The starting design is an 80-residue helical minibinder that lays its second and third helices against an S1 motif domain-containing protein from Rhagoletis zephyria.

Target sequence: MFYHISLEYNVFVHPKDLGPNVLETVKNKLSSEIVGTCNEKYGFIIIVTTIDSIDNGVIQIGGTINYLVKYKAIVFTIFNGEVLNAVVSQVTKVGIFCEIGMVTCFIPKKYISDSESKIIEKDSEILVKIMGCRVDTNIFCIGSLIESQRDSHFRSDTILKVK

Starting binder sequence: DRFVRDFLLEFLKELAKRSGERIRKLQKGIHALIKNEGPSLEIILIALGNLLMLIEKAGDKEAAREVREAIRIVEKAKNN

Folding the sequences together gives this model.
């Protein structure tokens, strides 16, 4: 779900933005361009934690300067088979829509028992097993409801029972 | 410490309701990070700093002020 990984990014700076503080300009531009973005390889980039190196600038055709930045970030991504906490956003005739952090997940009705469908409502906290995801500018998943073996009778919160 | 984390969870949830899509997703991501991973206050400050920079570039002065106040609260808790 959350991973701390090493990444690279090319930051392009216009010559008029060069100055004694160009390294700070590059750092700010990196964060402003990548934080909160999504891509197929890493999912969502949440935080830039460290900047490991900024290579010397290379002049590009057209006159911008390319700085290769190596950095570490905390990313959010979802793999098939993960069991994750979700919050129900909508209950419909065809299934349940829920949110896992910033990601929308749909649970088809065929993966929900009749007894579960009677007790699950908007804002319920549930456990979801990820069956598949599509990633483009966003992440959208199909999941199945995970039923805790002992928690259906235990308390109002049916999520995160260990074992 | 626990009260600071609970404050941040509610603050980020409410702020996400009024933000543009990229900023809203980032706020939800930070909320999920705090809730599920329990990061250090230092990591939380980095996250709030990244969020503040995006909010300032979007020109939302009210949201920027709110995030700066949240940063001050976390810094105060870190120093105690």
């Amino acid at each position: 779900m959350f991973y701390h990984i090493s990444l690279e990014y090319n930051v392009f700076v216009h010559p008029k933005d060069l100055g004694p503080n160009v390294l700070e300009t590059v750092k700010n531009k990196l964060s402003s361009e990548i934080v909160g973005t999504c891509n197929e390889k890493y999912g969502f980039i949440i935080i830039v934690t460290t900047i490991d190196s900024i290579d010397n600038g290379v002049i590009q055709i057209g006159g911008t300067i390319n700085y290769l930045v190596k950095y570490k970030a905390i990313v959010f991504t979802i793999f098939n088979g993960e069991v994750l906490n979700a919050v129900v956003s909508q209950v419909t005739k065809v299934g349940i829509f829920c949110e896992i952090g910033m990601v929308t997940c749909f649970i088809p009705k065929k993966y929900i028992s009749d007894s579960e469908s009677k007790i699950i409502e908007k804002d319920s906290e549930i456990l979801v097993k990820i069956m598949g995801c599509r990633v483009d500018t966003n992440i959208f998943c199909i999941g199945s409801l995970i039923e805790s073996q002992r928690d259906s009778h235990f308390r109002s919160d049916t999520i995160l029972k260990v074992k | 410490d626990r009260f600071v984390r609970d404050f941040l969870l509610e603050f980020l949830k409410e702020l996400a309701k009024r933000s543009g899509e990229r900023i809203r997703k980032l706020q939800k991501g930070i909320h999920a990070l705090i809730k599920n991973e329990g990061p250090s206050l230092e990591i939380i400050l980095i996250a709030l700093g990244n969020l503040l920079m995006l909010i300032e570039k979007a020109g939302d002065k009210e949201a920027a002020r709110e995030v700066r106040e949240a940063i001050r609260i976390v810094e105060k808790a870190k120093n105690n």

Binder helix 2 runs past target V35, F44, M102 and F2, forming salt bridges with target E99 and E125. Helix 3 covers target I47 and V48 on a strand, and N28, S31 and S32 on a helix. Every structure and binding outcome here is computed, not measured. Each step mutates the working design, the best so far, and is judged against it.

Problem 1. Binder N50, in helix 3, touches target V35 and hydrogen-bonds to the backbone of target V48. Should N50->Q be considered a downgrade?

Solution. No, it is a predicted upgrade, and it is kept. Q50 retains both interactions and also rests against target V48, although binder K35 loses its salt bridge to target E125. The extra methylene probably lets the amide fit the site more snugly.

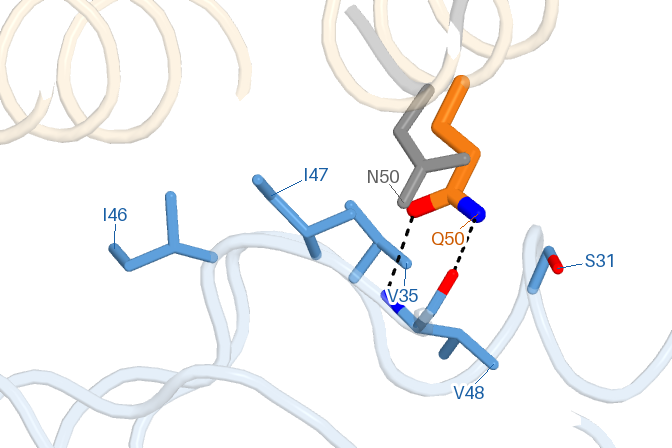
N50->Q beside target V35 and V48, with the old side chain gray, the new one orange and target residues blue. Dashes in these pictures mark polar contacts in a single prediction; a bond that most other predictions lack is treated as absent in the text.

Problem 2. Binder Q50 now lies against target V35 and V48. Would Q50->D strengthen the grip?

Solution. No, the predicted grip weakens, so Q50 stays. D50 touches only target V35 and loses the backbone hydrogen bond, and the return of binder K35's salt bridge does not compensate. A short, charged side chain seems ill suited to this largely nonpolar spot.

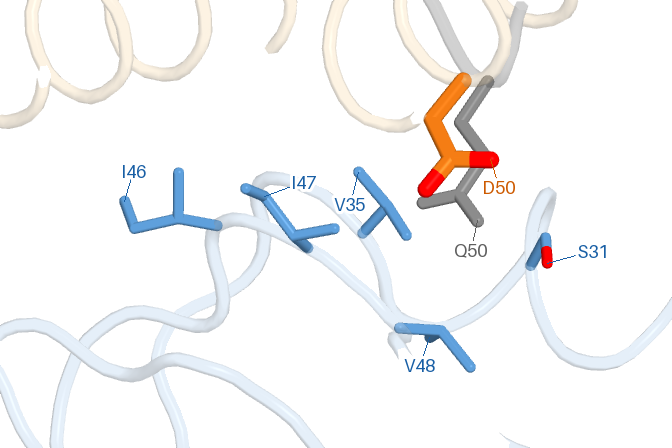
Q50->D near target V35 and V48.

Problem 3. Binder R22, in helix 2, hydrogen-bonds to the backbone of target S32 and V35. Binder M53, in helix 3, touches target S31 and S32, while I73, in helix 4, has no steady contact. True or false: R22->K, M53->Q and I73->V together would cost binding.

Solution. False; predicted binding improves, and all three carry forward. K22 gives up those hydrogen bonds but still touches target G36, and V73 remains off the interface. Q53 hydrogen-bonds to target S31 and the backbone of target N28. An amide plausibly suits this polar helix face, though no mutation is tested alone.

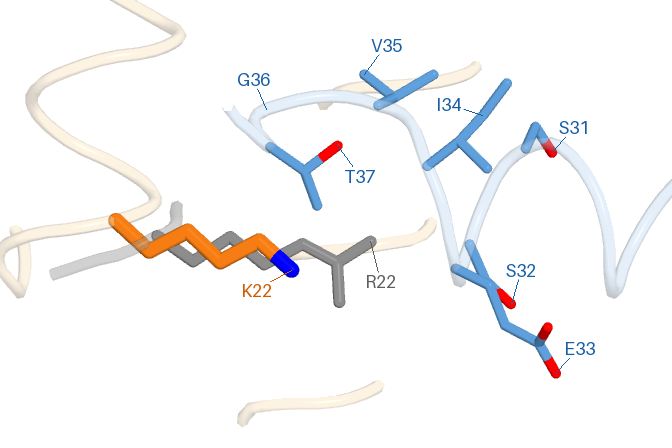
R22->K beside target S32, V35 and G36.

Problem 4. Binder K28, in helix 2, pairs with target E99 and touches target M102. Binder L54, in helix 3, meets target S32 and V35. Is K28->R with L54->F a downgrade?

Solution. Yes, a predicted downgrade, and the pair is dropped. R28 keeps the salt bridge but leaves target M102, and F54 finds no new partner. Binder Q50 slips from target S31 and V48 toward I47, so the larger side chains may disturb the fit.

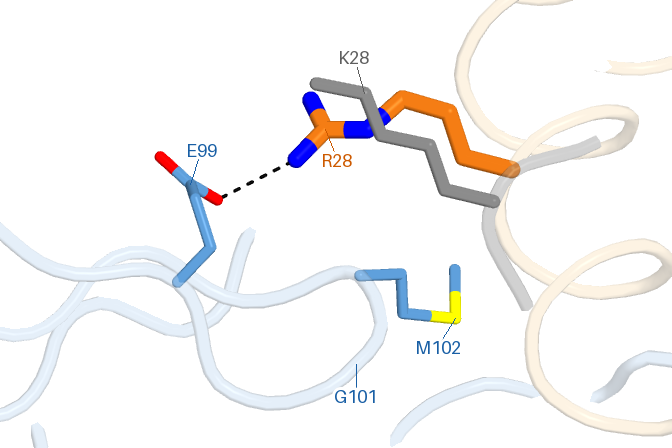
K28->R near target E99 and M102.

Problem 5. In helix 2, binder L26 nestles against target V35 and I46, and binder E37 against target F2. Would L26->A with E37->A tighten the hold?

Solution. No, the modelled hold loosens, and neither is kept. Both alanines only graze the target, and binder A32 also loses target F2. Trimming the side chains probably leaves hydrophobic surface uncovered.

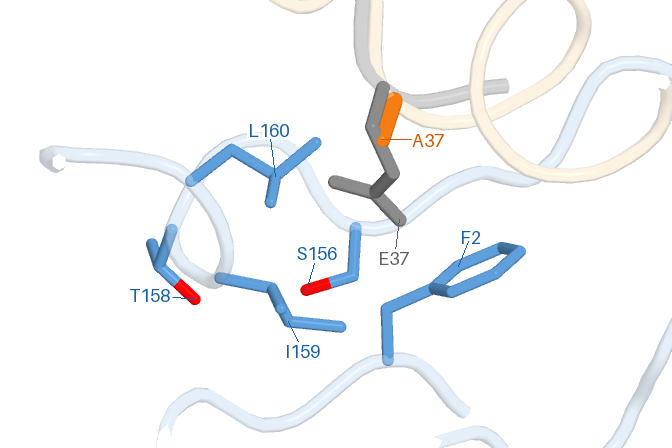
E37->A near target F2 and L160.

Problem 6. Binder N36, in helix 2, touches target M1, and binder Q50 contacts target S31, V35 and V48. True or false: N36->E with Q50->S would cost binding.

Solution. True, predicted binding falls sharply, and the pair is discarded. E36 adds contact with target F2, but S50 only brushes target V35, and binder Q53 loses its bond to target S31. Serine is probably too short to reach the strand backbone, though E36 may share the blame.

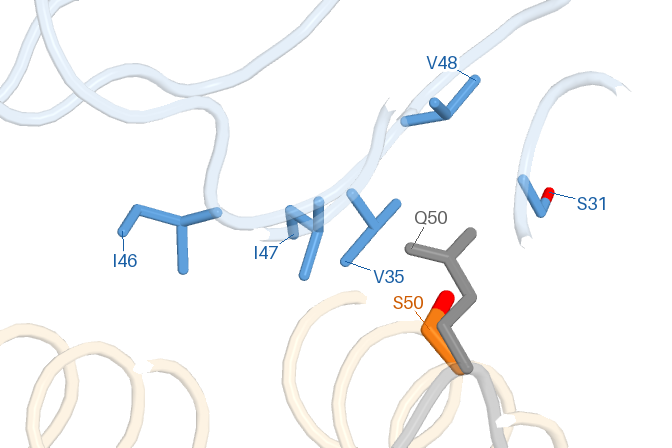
Q50->S near target S31, V35 and V48.

Problem 7. In helix 2, binder Q27 makes no steady contact, and binder A32 touches target F2. Should Q27->A with A32->M count as a downgrade?

Solution. No, the prediction is an upgrade, and both join the working design. A27 stays clear of the target, while M32 reaches target F2, F76, I100 and G101. Flexible methionine filling a hydrophobic hollow is the likely explanation, although the pair is not tested separately.

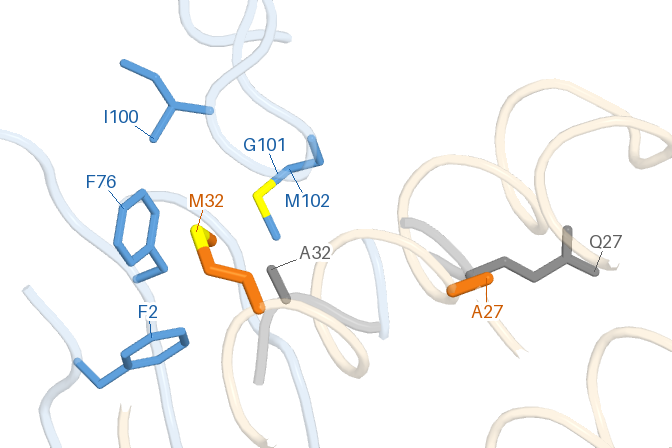
A32->M and Q27->A, with target F2, F76, I100 and G101.

Problem 8. Binder K25, in helix 2, touches target M102 and hydrogen-bonds to target N138. Binder A47, in helix 3, skims target I47. Would K25->L with A47->Y strengthen binding?

Solution. No, predicted binding is far weaker, and both are rejected. The binder cannot be placed reliably, so there are no new contacts to interpret. Leucine cannot make lysine's side-chain hydrogen bond and tyrosine may not fit, but either cause is conjecture.

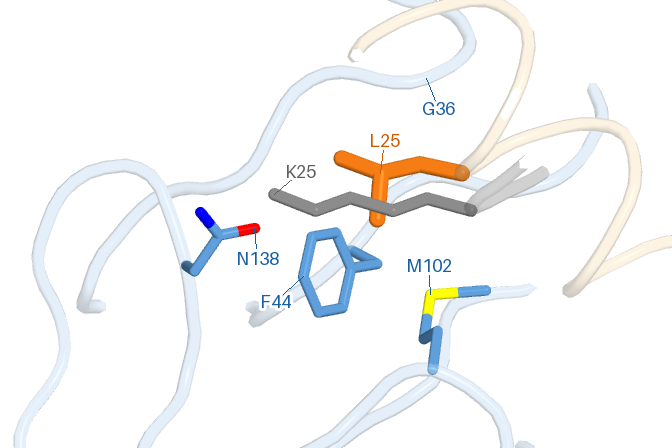
K25->L near target F44, M102 and N138.

Problem 9. Binder K22 bonds to the backbone of target S32, and binder K28 pairs with target E99. Binder K57, in helix 3, grazes target S32. True or false: K22->R, K28->L and K57->L would cost binding.

Solution. False; predicted binding is about the same, and the working design stands. R22 adds a bond to the backbone of target V35, L28 gives up the salt bridge while touching target G101 and M102, and L57 remains marginal. The bridge appears dispensable here, though gains may offset losses.

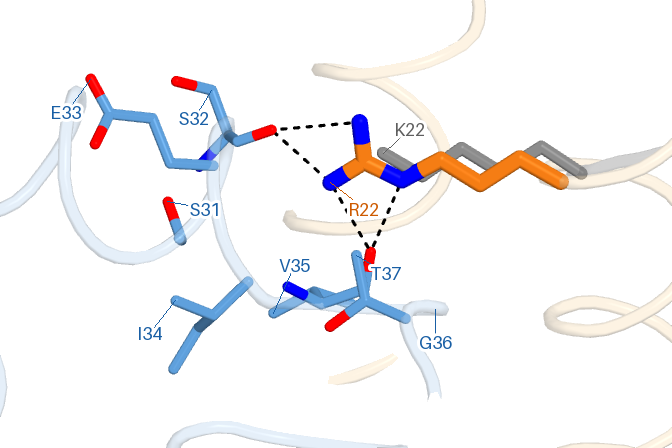
K22->R beside target S32, V35 and G36.

Problem 10. Binder I46, in helix 3, lightly touches target V48 and T49. Is I46->W a downgrade?

Solution. Yes, a large predicted downgrade, so isoleucine stays. W46 leans on target T49, but binder Q50 and Q53 both lose target S31. The bulky ring may pry helix 3 from its seat.

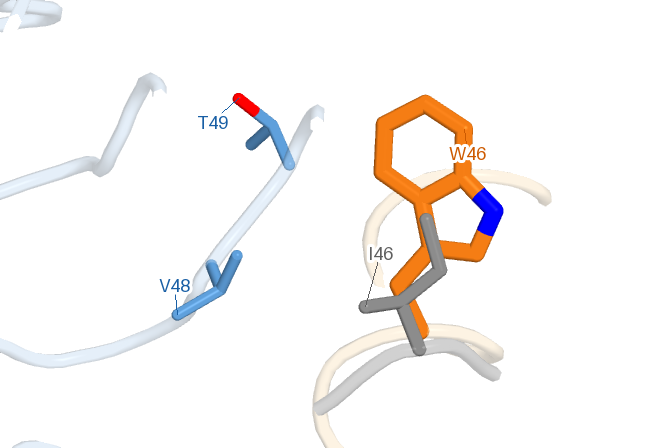
I46->W beside target V48 and T49.

Problem 11. Binder Q50 sits among target S31, V35, I47 and V48. Would Q50->E improve the grip?

Solution. No, the predicted grip is much weaker, and Q50 is retained. E50 still bonds to the backbone of target V48 and gains a bond to target S31, which binder Q53 loses. Since the shape hardly changes, the likely cost is burying a negative charge, as with aspartate.

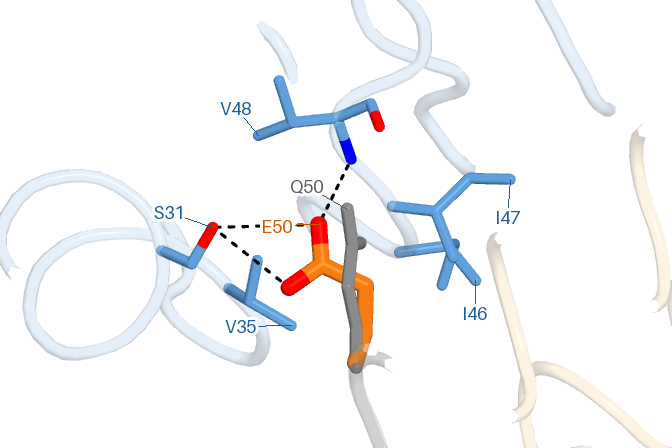
Q50->E among target S31, V35, I47 and V48.

Problem 12. Binder G29, in helix 2, skims target F2, I46 and M102. Binder Q53 bonds to target N28 and S31, and binder L54 touches target S32. True or false: G29->A, Q53->K and L54->M would cost binding.

Solution. False; modelled binding holds roughly level, and the working design is unchanged. A29 settles against target F44, I46 and M102, K53 bonds only to target N28, and M54 grazes target V35. Better packing at 29 may balance the losses along helix 3.

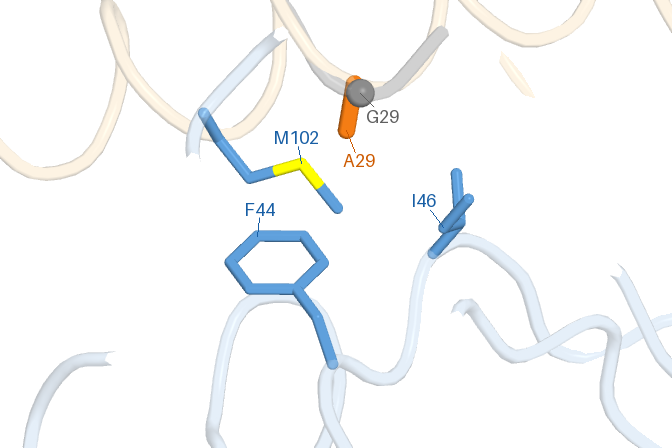
G29->A near target F44, I46 and M102.

Problem 13. Binder L26 covers target V35 and I46. Should L26->H be considered a downgrade?

Solution. Yes, a steep predicted downgrade, and it is dropped. H26 keeps target V35 but loses target I46. A flat, polar ring is probably a poor match for these branched hydrocarbon side chains.

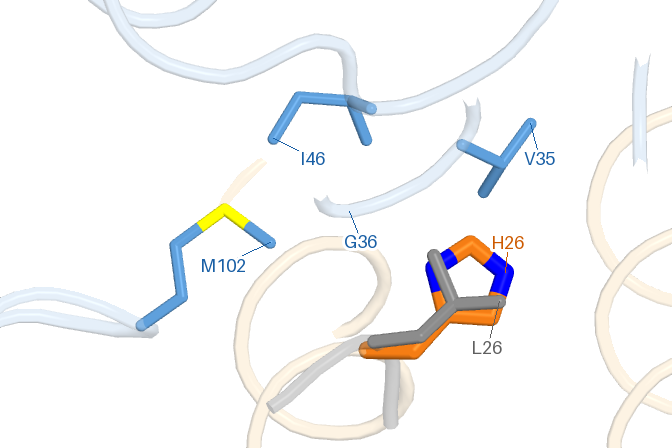
L26->H near target V35 and I46.

Problem 14. Binder K22 bonds to target S32, binder M32 meets target F2, F76, I100 and G101, and binder Q53 bonds to target N28 and S31. Would K22->R, M32->Q and Q53->K strengthen the hold?

Solution. No, the computed hold weakens, and none is kept. R22 and K53 behave as before, while Q32 loses target I100 and G101. R22 and K53 each appeared in a variant that held level, which points toward, without proving, a cost for polarity at 32.

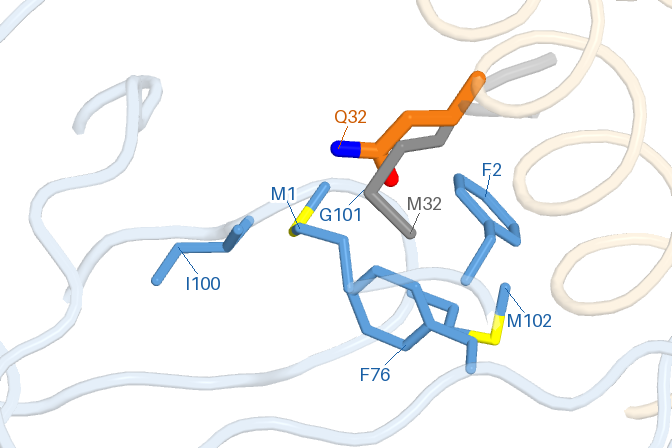
M32->Q near target F2, F76, I100 and G101.

Problem 15. Binder L26 still rests on target V35 and I46. True or false: L26->F would cost binding.

Solution. True, much of the predicted binding is lost, so leucine remains. F26 trades target I46 for I47, and binder Q53 loses its bond to target S31. Hydrophobicity alone seems insufficient; the site apparently needs leucine's shape.

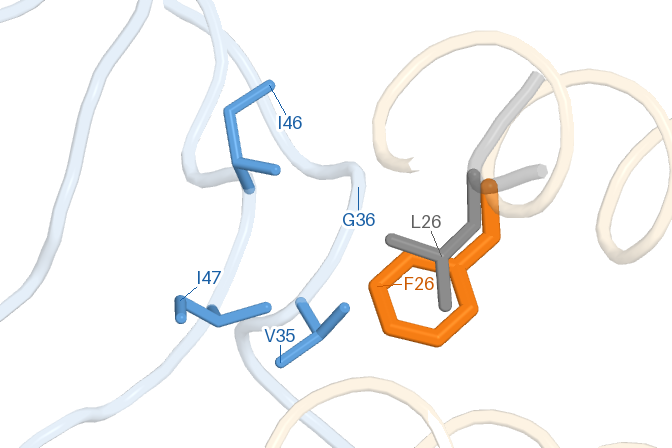
L26->F near target V35, I46 and I47.

Problem 16. Binder L26 contacts target V35 and I46, and nearby binder G29 skims target F2, I46 and M102. Is L26->F with G29->V a downgrade?

Solution. Yes, a large predicted downgrade, and both are discarded. F26 touches only target I46, while V29 meets target F2, I46, F76 and M102. The binder shifts, breaking the bonds from binder K25 to target N138 and from binder Q50 to target V48. Crowding is plausible, but F26 is already costly alone, so valine's share is unclear.

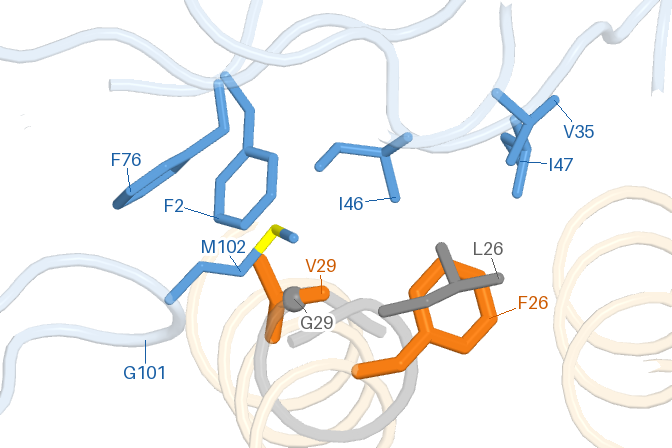
G29->V and L26->F, with target F2, V35, I46, F76 and M102.

Problem 17. Binder K25 bonds to target N138, and binder Q50 to the backbone of target V48. Would K25->N with Q50->W strengthen the grip?

Solution. No, the predicted grip is far weaker, and the pair is rejected. Both new residues keep the old contacts, so those do not explain the drop. Binder Q53 loses its bond to target N28 and binder L54 leaves target S32, hinting that tryptophan crowds helix 3.

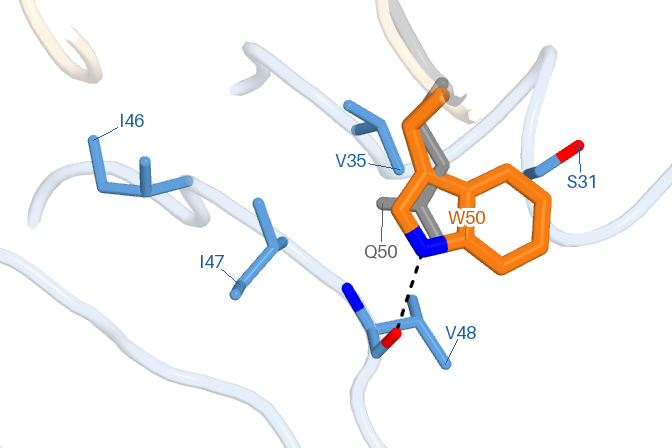
Q50->W among target S31, V35, I47 and V48.

The best design overall comes from step 7 and carries R22->K, Q27->A, A32->M, N50->Q, M53->Q and I73->V. Its interface is modelled with confidence, and its predicted binding is far better than that of the starting design.

Final binder sequence: DRFVRDFLLEFLKELAKRSGEKIRKLAKGIHMLIKNEGPSLEIILIALGQLLQLIEKAGDKEAAREVREAIRVVEKAKNN

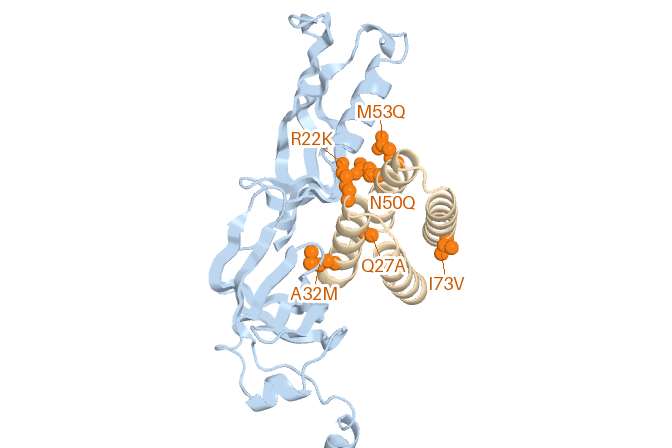
The final complex, with the target pale blue, the binder pale orange and side chains that differ from the start as orange spheres.

For this target, the predictions favor leucine at binder position 26, fitted against target V35 and I46, and a long, neutral amide at 50, bonding to the backbone of target V48. With less certainty, because these changes came in groups, they favor methionine at 32 in the hollow by target F2, F76 and I100, glutamine at 53 facing target N28 and S31, and lysine at 25 reaching target N138. Binder positions 22, 28 and 57 appear more forgiving, and 29 seems to accept alanine.

The predictions argue against rings at binder position 26, negative charge at 50 and tryptophan at 46. Combined mutations also cast doubt on alanine at 26, serine or tryptophan at 50, and tyrosine at 47.